The target is the Helitron helicase-like domain-containing protein of Araneus ventricosus, possibly a single domain of it.

Target sequence: MQGFLEGDQHWYDTLNETIQTRAPFQLRLLFATICGFGKVNNIPELWFRYKDALSEDFVRQYSEDSGPQYALAEIEEFLKYYNSNS

Starting nanobody, numbered sequentially along the chain: QVQLQESGGGLVQAGGSLRLSCAASGSTSSILYVGWYRQAPGKEREQVAGIARFGRTEYADSVKGRFTISRDNDTVYLQMNSLKPEDTAVYYCAALTLDPGSPSLFAEYWGQGTQVTVSS

Backbone model:
């Protein structure tokens, strides 16, 4: 899919392609990289779409209620790292 | 461009140890994550361990407590202790890199693999 006219479709395609083969930690790293360096039009929608995959390990370790919060915290930590090392 | 070269594989008796090395060259400052993977005959390739640029590590449940991943400059190591016949496989390292020129922002580079054989 090569349409510039579809906004964030490229990022959905990228995440869909890798979601089945990468552990949740790697997915969070990739998600943070896309958010920090990509031109994402609607970050909340991208997060909402992939929340379950991004949180799978934390949900198993903690709970469905808190797991996504741990996932977001790790993603934000990566983003802080990118900003402080630029 | 990143090039990866694995070394350290070989034949070892069950209970023994091996240390694998993954030497990276080229644009190594772009590396975000290095993972070790293995593939046994007739099986799907599986992640064994990984290390992020920031130092965070992760391990597959089957190797926790026995394997340790570490990094020294551009070389990533996998120390494998208490080896079992089930650990027999070709081991690959792979680097996940930041590539601003790629539409996905990522590129992945793989080594050629190193054979690990654990005899009973």
């Amino acid at each position: 899919m090569q349409g510039f006219l579809e906004g964030d479709q490229h990022w959905y395609d990228t995440l869909n392609e890798t979601i089945q083969t990468r552990a949740p930690f790697q997915l969070r790293l990739l998600f943070a990289t896309i958010c920090g360096f990509g031109k994402v039009n609607n970050i909340p929608e991208l997060w909402f779409r992939y929340k379950d995959a991004l949180s799978e390990d934390f949900v198993r370790q903690y709970s469905e209620d808190s797991g996504p919060q741990y996932a977001l915290a790790e993603i934000e930590e990566f983003l802080k790292y990118y900003n402080s090392n630029s | 461009q990143v090039q990866l070269q694995e070394s350290g594989g070989g034949l070892v008796q069950a209970g023994g140890s091996l240390r694998l090395s993954c030497a990276a060259s080229g644009s190594t400052s772009s590396i975000l994550y290095v993972g070790w993977y293995r593939q046994a005959p007739g099986k799907e390739r599986e992640q064994v361990a990984g290390i992020a640029r920031f130092g965070r590590t992760e391990y597959a449940d089957s190797v926790k407590g026995r394997f340790t991943i570490s990094r020294d400059n551009d070389t990533v190591y996998l120390q494998m202790n208490s080896l079992k016949p089930e650990d027999t496989a070709v081991y690959y390292c792979a680097a996940l890199t930041l590539d601003p020129g790629s539409p996905s922002l990522f590129a992945e580079y793989w080594g050629q693999g190193t054979q690990v054989t654990v005899s009973s």

All structures and outcomes are computed rather than measured, with each change in binding reflecting how a structure prediction model rates that variant's interface.

The first variant, F54W+L96Y+L105I, is predicted to be severely damaging. In the starting binder, Phe54 of CDR2 rests against target Phe78 and Tyr81, while in CDR3 Leu96 meets target Leu30 and Leu105 sits among target Trp11, Ile34 and Phe37. The variant cannot be placed reliably on the target. Larger rings or a β-branched isoleucine may fit these hydrophobic spots poorly, but their effects cannot be separated, and the starting design stands.

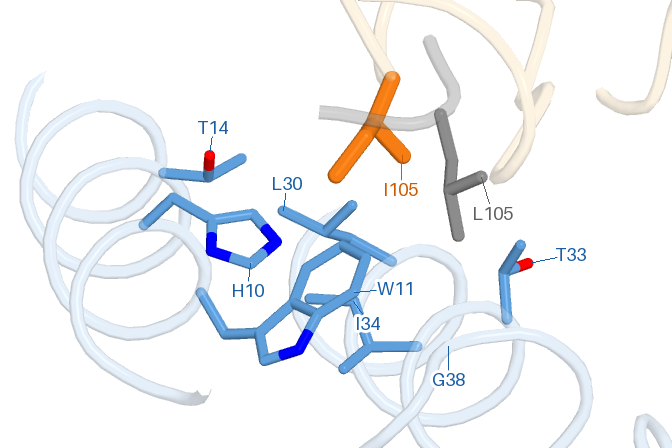
Binder mutation L105I near target Trp11, Thr33 and Ile34, with the old side chain gray, the new one orange and target residues blue. Dashes in these pictures mark polar contacts in a single prediction; the text counts only contacts that most of the models share.

P103A is predicted to be tolerated, leaving the design about level with the start. The backbone of binder Pro103 hydrogen-bonds to target His10, whereas alanine only grazes His10 and Trp11. Neither that bond nor the rigid proline ring seems to contribute much, though with nothing gained, proline stays.

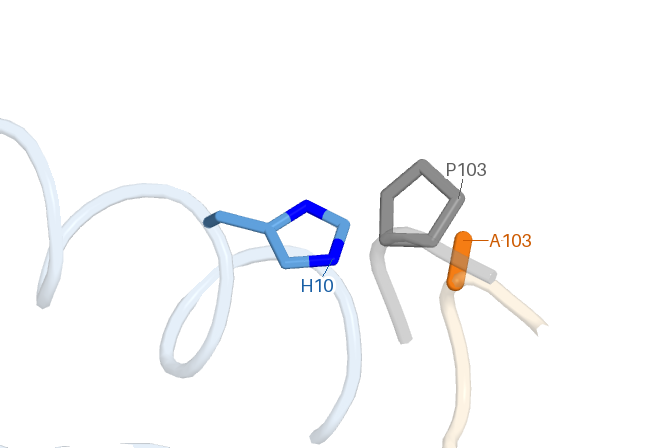
Binder mutation P103A beside target His10.

Y33L+S104Y+F106V underperforms the start by a wide margin in silico. Binder Tyr33, in CDR1, lies across target Phe25, Gln26 and Leu29, and binder Phe106 covers target Leu30, Thr33 and Ile34. Binder Ser104 only skims the surface. The variant has no dependable pose, so I can only suspect that shrinking two aromatic side chains removes useful packing, or that the new tyrosine is hard to accommodate. None of the mutations is kept.

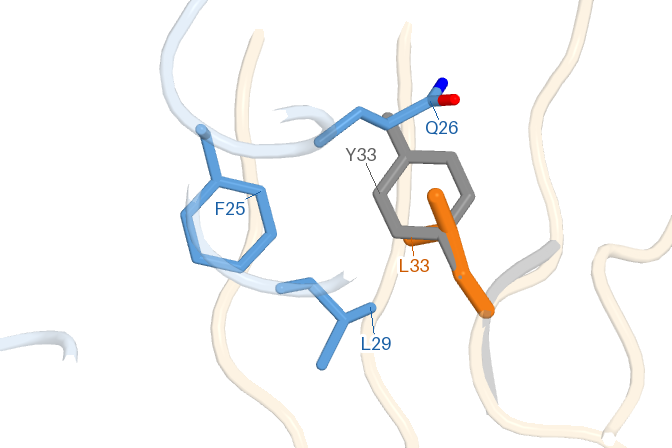
Binder mutation Y33L, laid onto the earlier design's pose, with target Phe25, Gln26 and Leu29.

E58K on its own is computed to be strongly unfavorable and is dropped. Binder Glu58 leans on target Phe25, and with lysine there the model no longer settles on a binding mode. The glutamate has no salt bridge to the target to lose, so the contacts do not explain the size of the effect. One possibility is that a positive charge near the binder's own Arg56 unsettles CDR2.

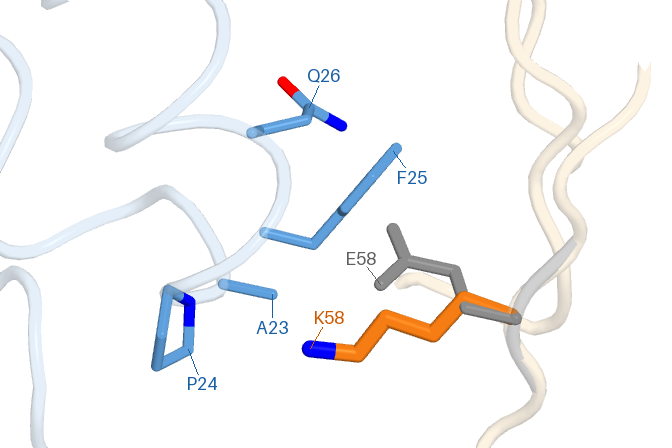
Binder mutation E58K, superimposed on the earlier design's pose, near target Pro24, Phe25 and Gln26.

L32F+F54M+F106L also underperforms the starting design in silico. Binder Leu32 originally brushes target Leu29, Thr33 and Tyr82. The mutations add bulk there while removing the rings that face target Phe78 and Tyr81 from binder position 54, and target Leu30, Thr33 and Ile34 from position 106. The new placement is uncertain, and the variant is discarded. Since every replacement is hydrophobic, shape probably matters as well as nonpolar character.

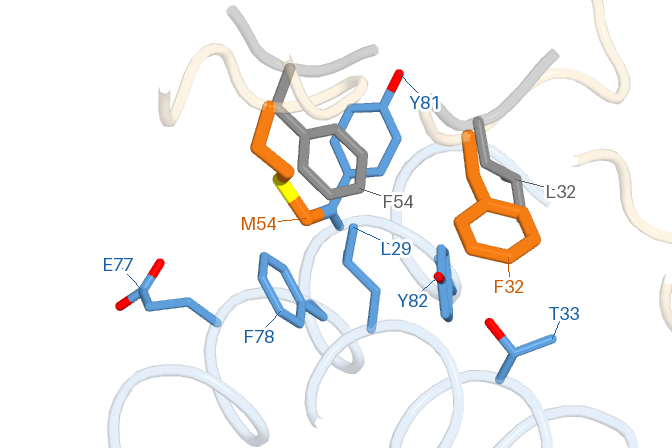
Binder mutations F54M and L32F among target Leu29, Thr33, Phe78, Tyr81 and Tyr82.

Y33H+F54N is predicted to be advantageous and becomes the best design so far. Binder His33 keeps the tyrosine's partners, target Phe25, Gln26 and Leu29, and binder Asn54 still lies against target Phe78 and Tyr81. A new hydrogen bond appears between Gln47 of the binder framework and target Gln26. The smaller, polar side chains may let the nanobody seat itself a little differently while preserving its packing, although neither mutation can be credited alone.

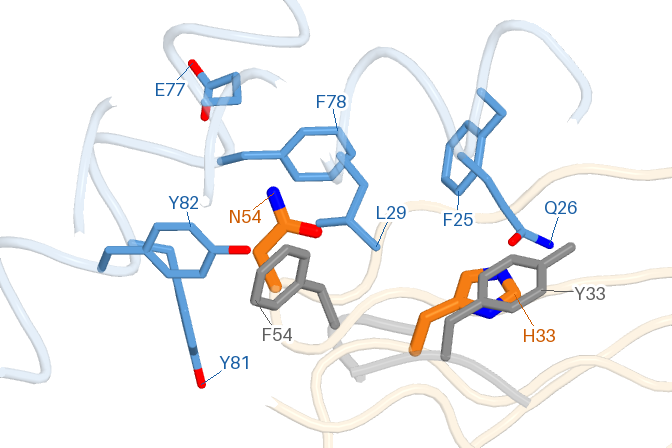
Binder mutations Y33H and F54N with target Phe25, Gln26, Leu29, Phe78 and Tyr81.

On this new background, L105A is predicted to be highly damaging. Binder Leu105 nestles against target Trp11 and Phe37, and cutting it back to a methyl group leaves no trustworthy model of the complex. As this is a single mutation, the loss belongs to position 105. The leucine, which is retained, probably serves as a hydrophobic anchor, reaching aromatic rings that alanine cannot.

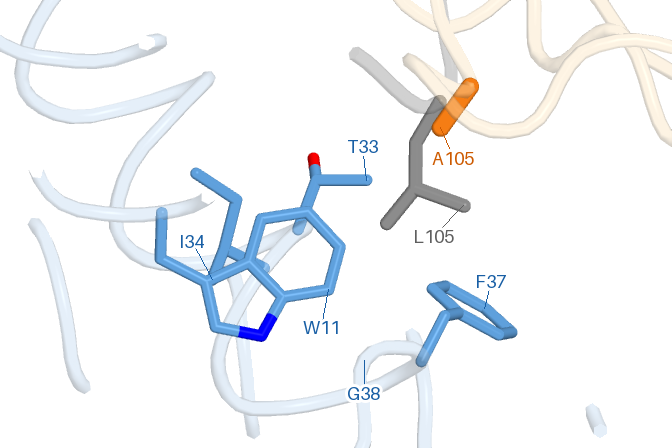
Binder mutation L105A, laid onto the earlier design's pose, facing target Trp11, Ile34 and Phe37.

R56K+L96D is computed to be unfavorable and is not carried forward. Binder Arg56 lies along target Phe25, Glu74 and Phe78 and forms a salt bridge with Glu74. Lysine pairs with both Glu74 and Glu77 of the target, but keeps only the packing against Phe25. Binder Asp96 turns a glancing leucine contact into a salt bridge with target Arg22, while binder Gln47 loses its bond to target Gln26. The extra ion pairs apparently fail to repay the lost packing and hydrogen bond.

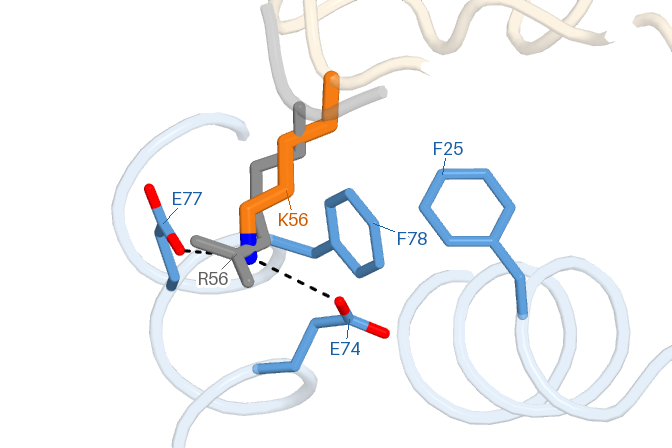
Binder mutation R56K with target Phe25, Glu74, Glu77 and Phe78.

E58K+L98Q+S104D greatly underperforms the best design so far in silico and yields no reliable pose. Binder Leu98, which touches target Phe37, becomes polar, and binder Ser104 acquires a charge near target Trp11 and Thr14. The charge reversal beside target Phe25 was already very costly alone and could account for the result, so this rejected variant says little about the other two mutations.

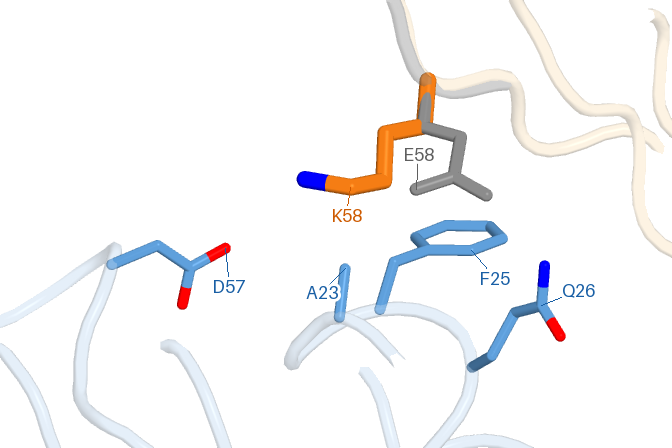
Binder mutation E58K, overlaid on the earlier design's pose, near target Ala23, Phe25, Gln26 and Asp57.

L98V is predicted to be damaging. Binder Val98 retains the leucine's contact with target Phe37 and adds one with target Thr33, which binder Leu32 now engages too. These contacts do not explain the decline. Perhaps the shorter, β-branched valine covers the phenyl ring less well or constrains the CDR3 backbone. Leucine remains at this position.

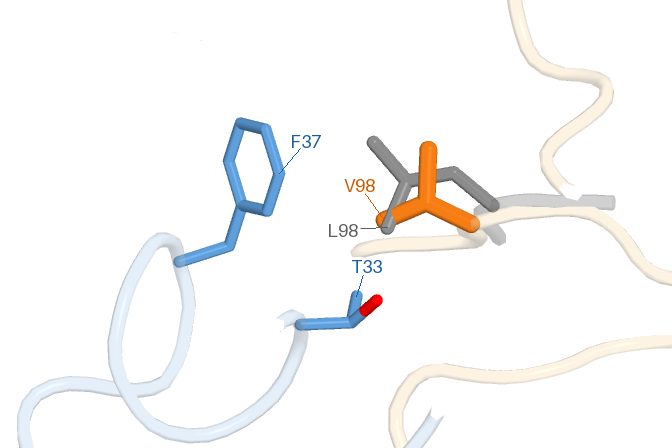
Binder mutation L98V beside target Thr33 and Phe37.

R53G is computed to be strongly favorable and joins the best design so far. Binder Arg53 rests against target Tyr81, whereas Gly53 hydrogen-bonds to that tyrosine through its backbone. Glycine has no side chain to accommodate and permits backbone angles that other residues resist, so it plausibly lets CDR2 bring its main chain up to the target. Removing a positive charge near binder Arg56 may also help.

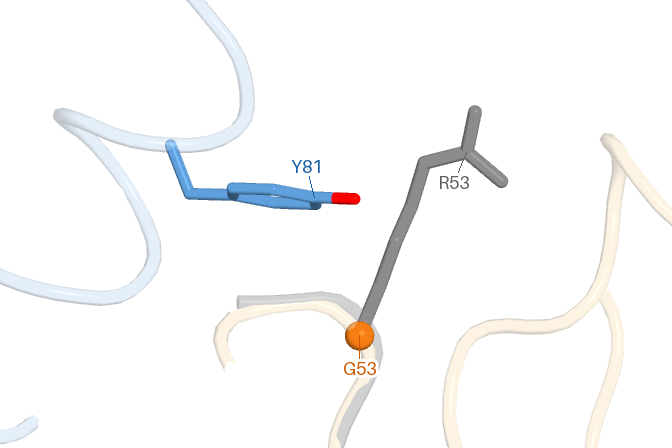
Binder mutation R53G next to target Tyr81.

L96I+P100Y+E108D outperforms that design in silico, and all three CDR3 mutations are adopted. Binder Ile96 sits against target Gln26, which leucine only brushed. Binder Tyr100 reaches target Phe37, where proline made no steady contact, and binder Asp108 preserves the salt bridge to target Arg22 with a shorter side chain. The backbone bond of binder Pro103 moves from target His10 to Thr14, and binder Phe106 picks up target Leu29. Fuller burial of target Phe37 is an appealing explanation, but no variant isolates it.

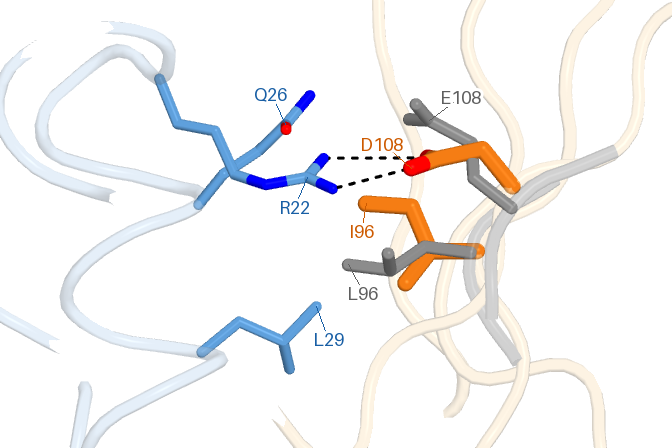
Binder mutations L96I and E108D with target Arg22, Gln26 and Leu29.

L32Y+T57Y is predicted to be very damaging and is set aside. Binder Leu32 contacts target Tyr82, and tyrosine extends from there onto target Leu29, Leu30 and Thr33. Binder position 57 remains at the fringe of target Phe25. Meanwhile CDR3 loses the bond from Pro103 to target Thr14, along with the contacts of Leu105 with target Thr33 and Phe106 with target Leu29. My reading is that Tyr32 competes for surface that CDR3 already uses, though Tyr57 may contribute.

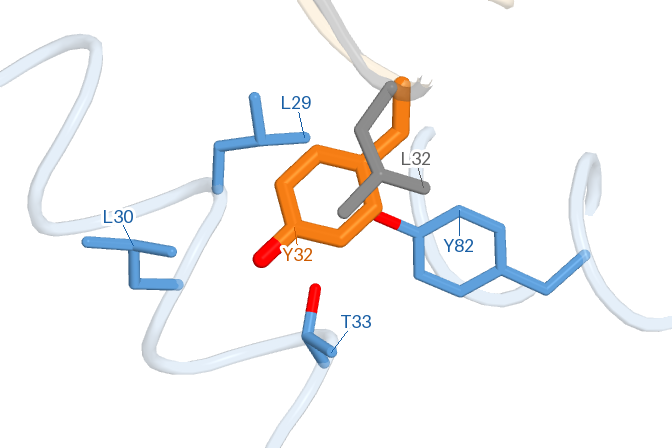
Binder mutation L32Y among target Leu29, Leu30, Thr33 and Tyr82.

N54V+D108F is computed to be markedly unfavorable, so neither mutation is kept. Valine puts a branched, nonpolar group where binder Asn54 meets target Phe78 and Tyr81, and phenylalanine removes the binder carboxylate that pairs with target Arg22. Losing the salt bridge is a plausible cause, but without a credible model of the complex or the single mutations, I cannot apportion the effect.

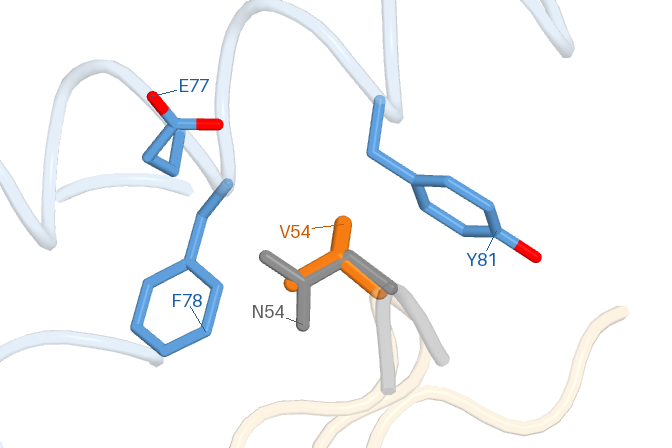
Binder mutation N54V, laid onto the earlier design's pose, with target Glu77, Phe78 and Tyr81.

P103V is predicted to be tolerated, with no real change from the best design so far. The backbone hydrogen bond from binder Pro103 to target Thr14 gives way to faint valine contacts with target Trp11 and Thr14. As with alanine earlier, the bond looks dispensable and a modest nonpolar side chain seems sufficient. The design keeps its proline.

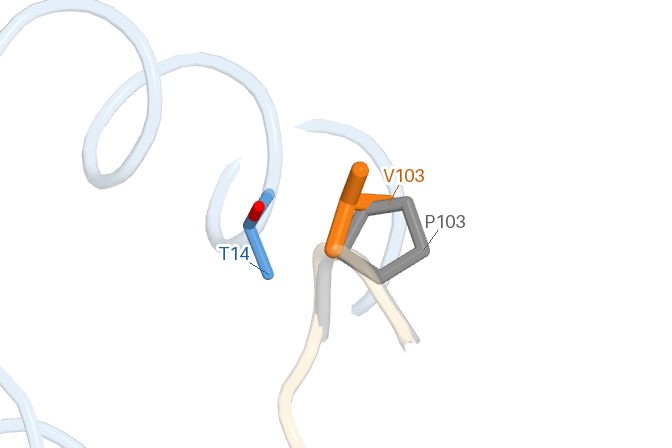
Binder mutation P103V beside target Thr14.

With L32D+Y100L+P103F, the design underperforms badly in silico. Aspartate puts a charge where binder Leu32 meets target Tyr82, leucine replaces the ring that binder Tyr100 sets against target Phe37, and phenylalanine adds bulk near target Thr14. Desolvating a carboxylate against a largely nonpolar surface would be expensive, but the pose is too uncertain to single that out. All three are dropped.

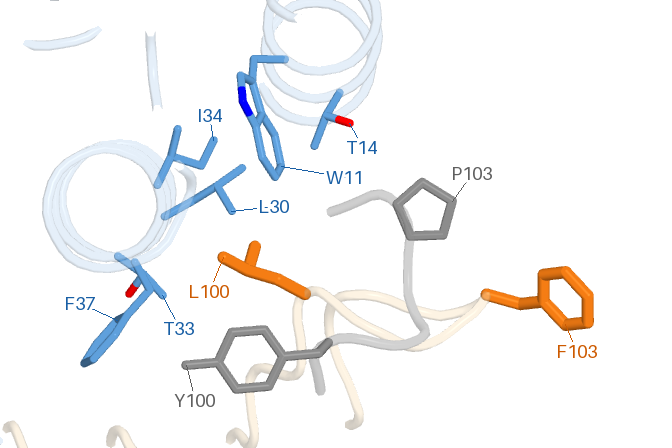
Binder mutations Y100L and P103F near target Trp11, Thr14, Ile34 and Phe37.

S104M is computed to be roughly neutral. Binder Ser104 hardly reaches target Thr14 and Leu30, while the longer methionine lies against target Thr14 and Glu17. Elsewhere, binder Leu32 gains target Thr33, the bond from binder Pro103 returns from target Thr14 to His10, and binder Phe106 loses target Arg22 and Leu29. Gains and losses appear to cancel, and serine stays.

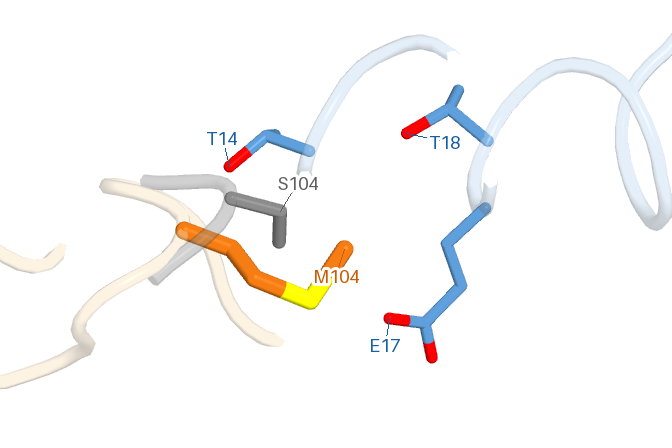
Binder mutation S104M with target Thr14, Glu17 and Thr18.

S104T is likewise predicted to be tolerated without benefit and is not adopted. With its extra methyl group, binder Thr104 rests on target Thr14, and binder Leu32 again gains target Thr33. In exchange, binder Pro103 loses its bond to target Thr14, while binder Leu105 and Phe106 give up target Thr33 and Leu29, respectively. Added contact at this edge seems merely to redistribute the packing of CDR3.

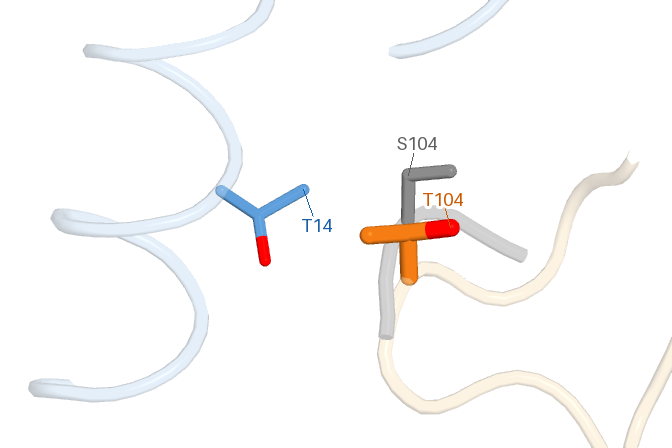
Binder mutation S104T next to target Thr14.

The best design overall carries Y33H+R53G+F54N+L96I+P100Y+E108D. It far outperforms the starting nanobody in silico, and its interface is predicted with confidence.

Final sequence: QVQLQESGGGLVQAGGSLRLSCAASGSTSSILHVGWYRQAPGKEREQVAGIAGNGRTEYADSVKGRFTISRDNDTVYLQMNSLKPEDTAVYYCAAITLDYGSPSLFADYWGQGTQVTVSS

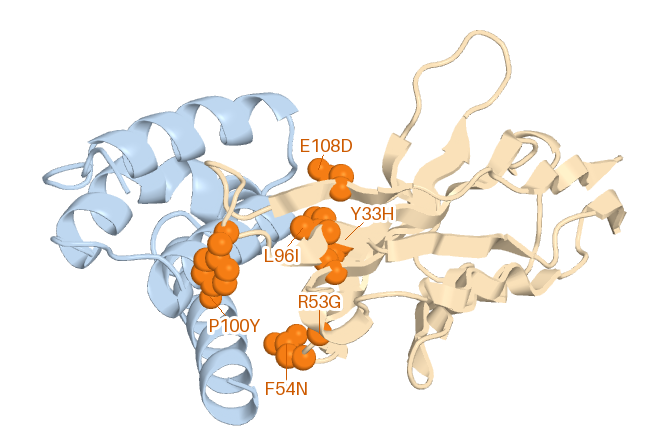
The whole final complex, with the target pale blue, the binder pale orange and side chains that differ from the start as orange spheres.

The predictions favor a binder whose CDR3 covers the target's hydrophobic helical surface with substantial nonpolar side chains. Binder Leu105 reaches target Trp11, Thr33, Ile34 and Phe37, binder Leu98 and Tyr100 share target Phe37, and binder Phe106 spans target Arg22, Leu29, Leu30 and Thr33. Around target Phe25 and Gln26, the favored arrangement combines packing from binder His33, Ala52, Glu58 and Ile96 with hydrogen bonds from framework Tyr37 and Gln47. At target Phe78 and Tyr81, it is a compact CDR2 with Asn54 and especially Gly53, the clearest single gain. Salt bridges link binder Arg56 to target Glu74 and an acidic binder residue at 108 to target Arg22.

The predictions argue most directly against shortening binder Leu105 or Leu98 and against lysine at 58. From combined mutations alone, they also caution against an aromatic or acidic residue at 32, a smaller side chain at 106 and loss of the acid at 108. Binder position 103 accepts alanine or valine, and 104 accepts methionine or threonine, without gain. Extra contacts do not by themselves improve predicted binding, particularly when they displace packing already in place.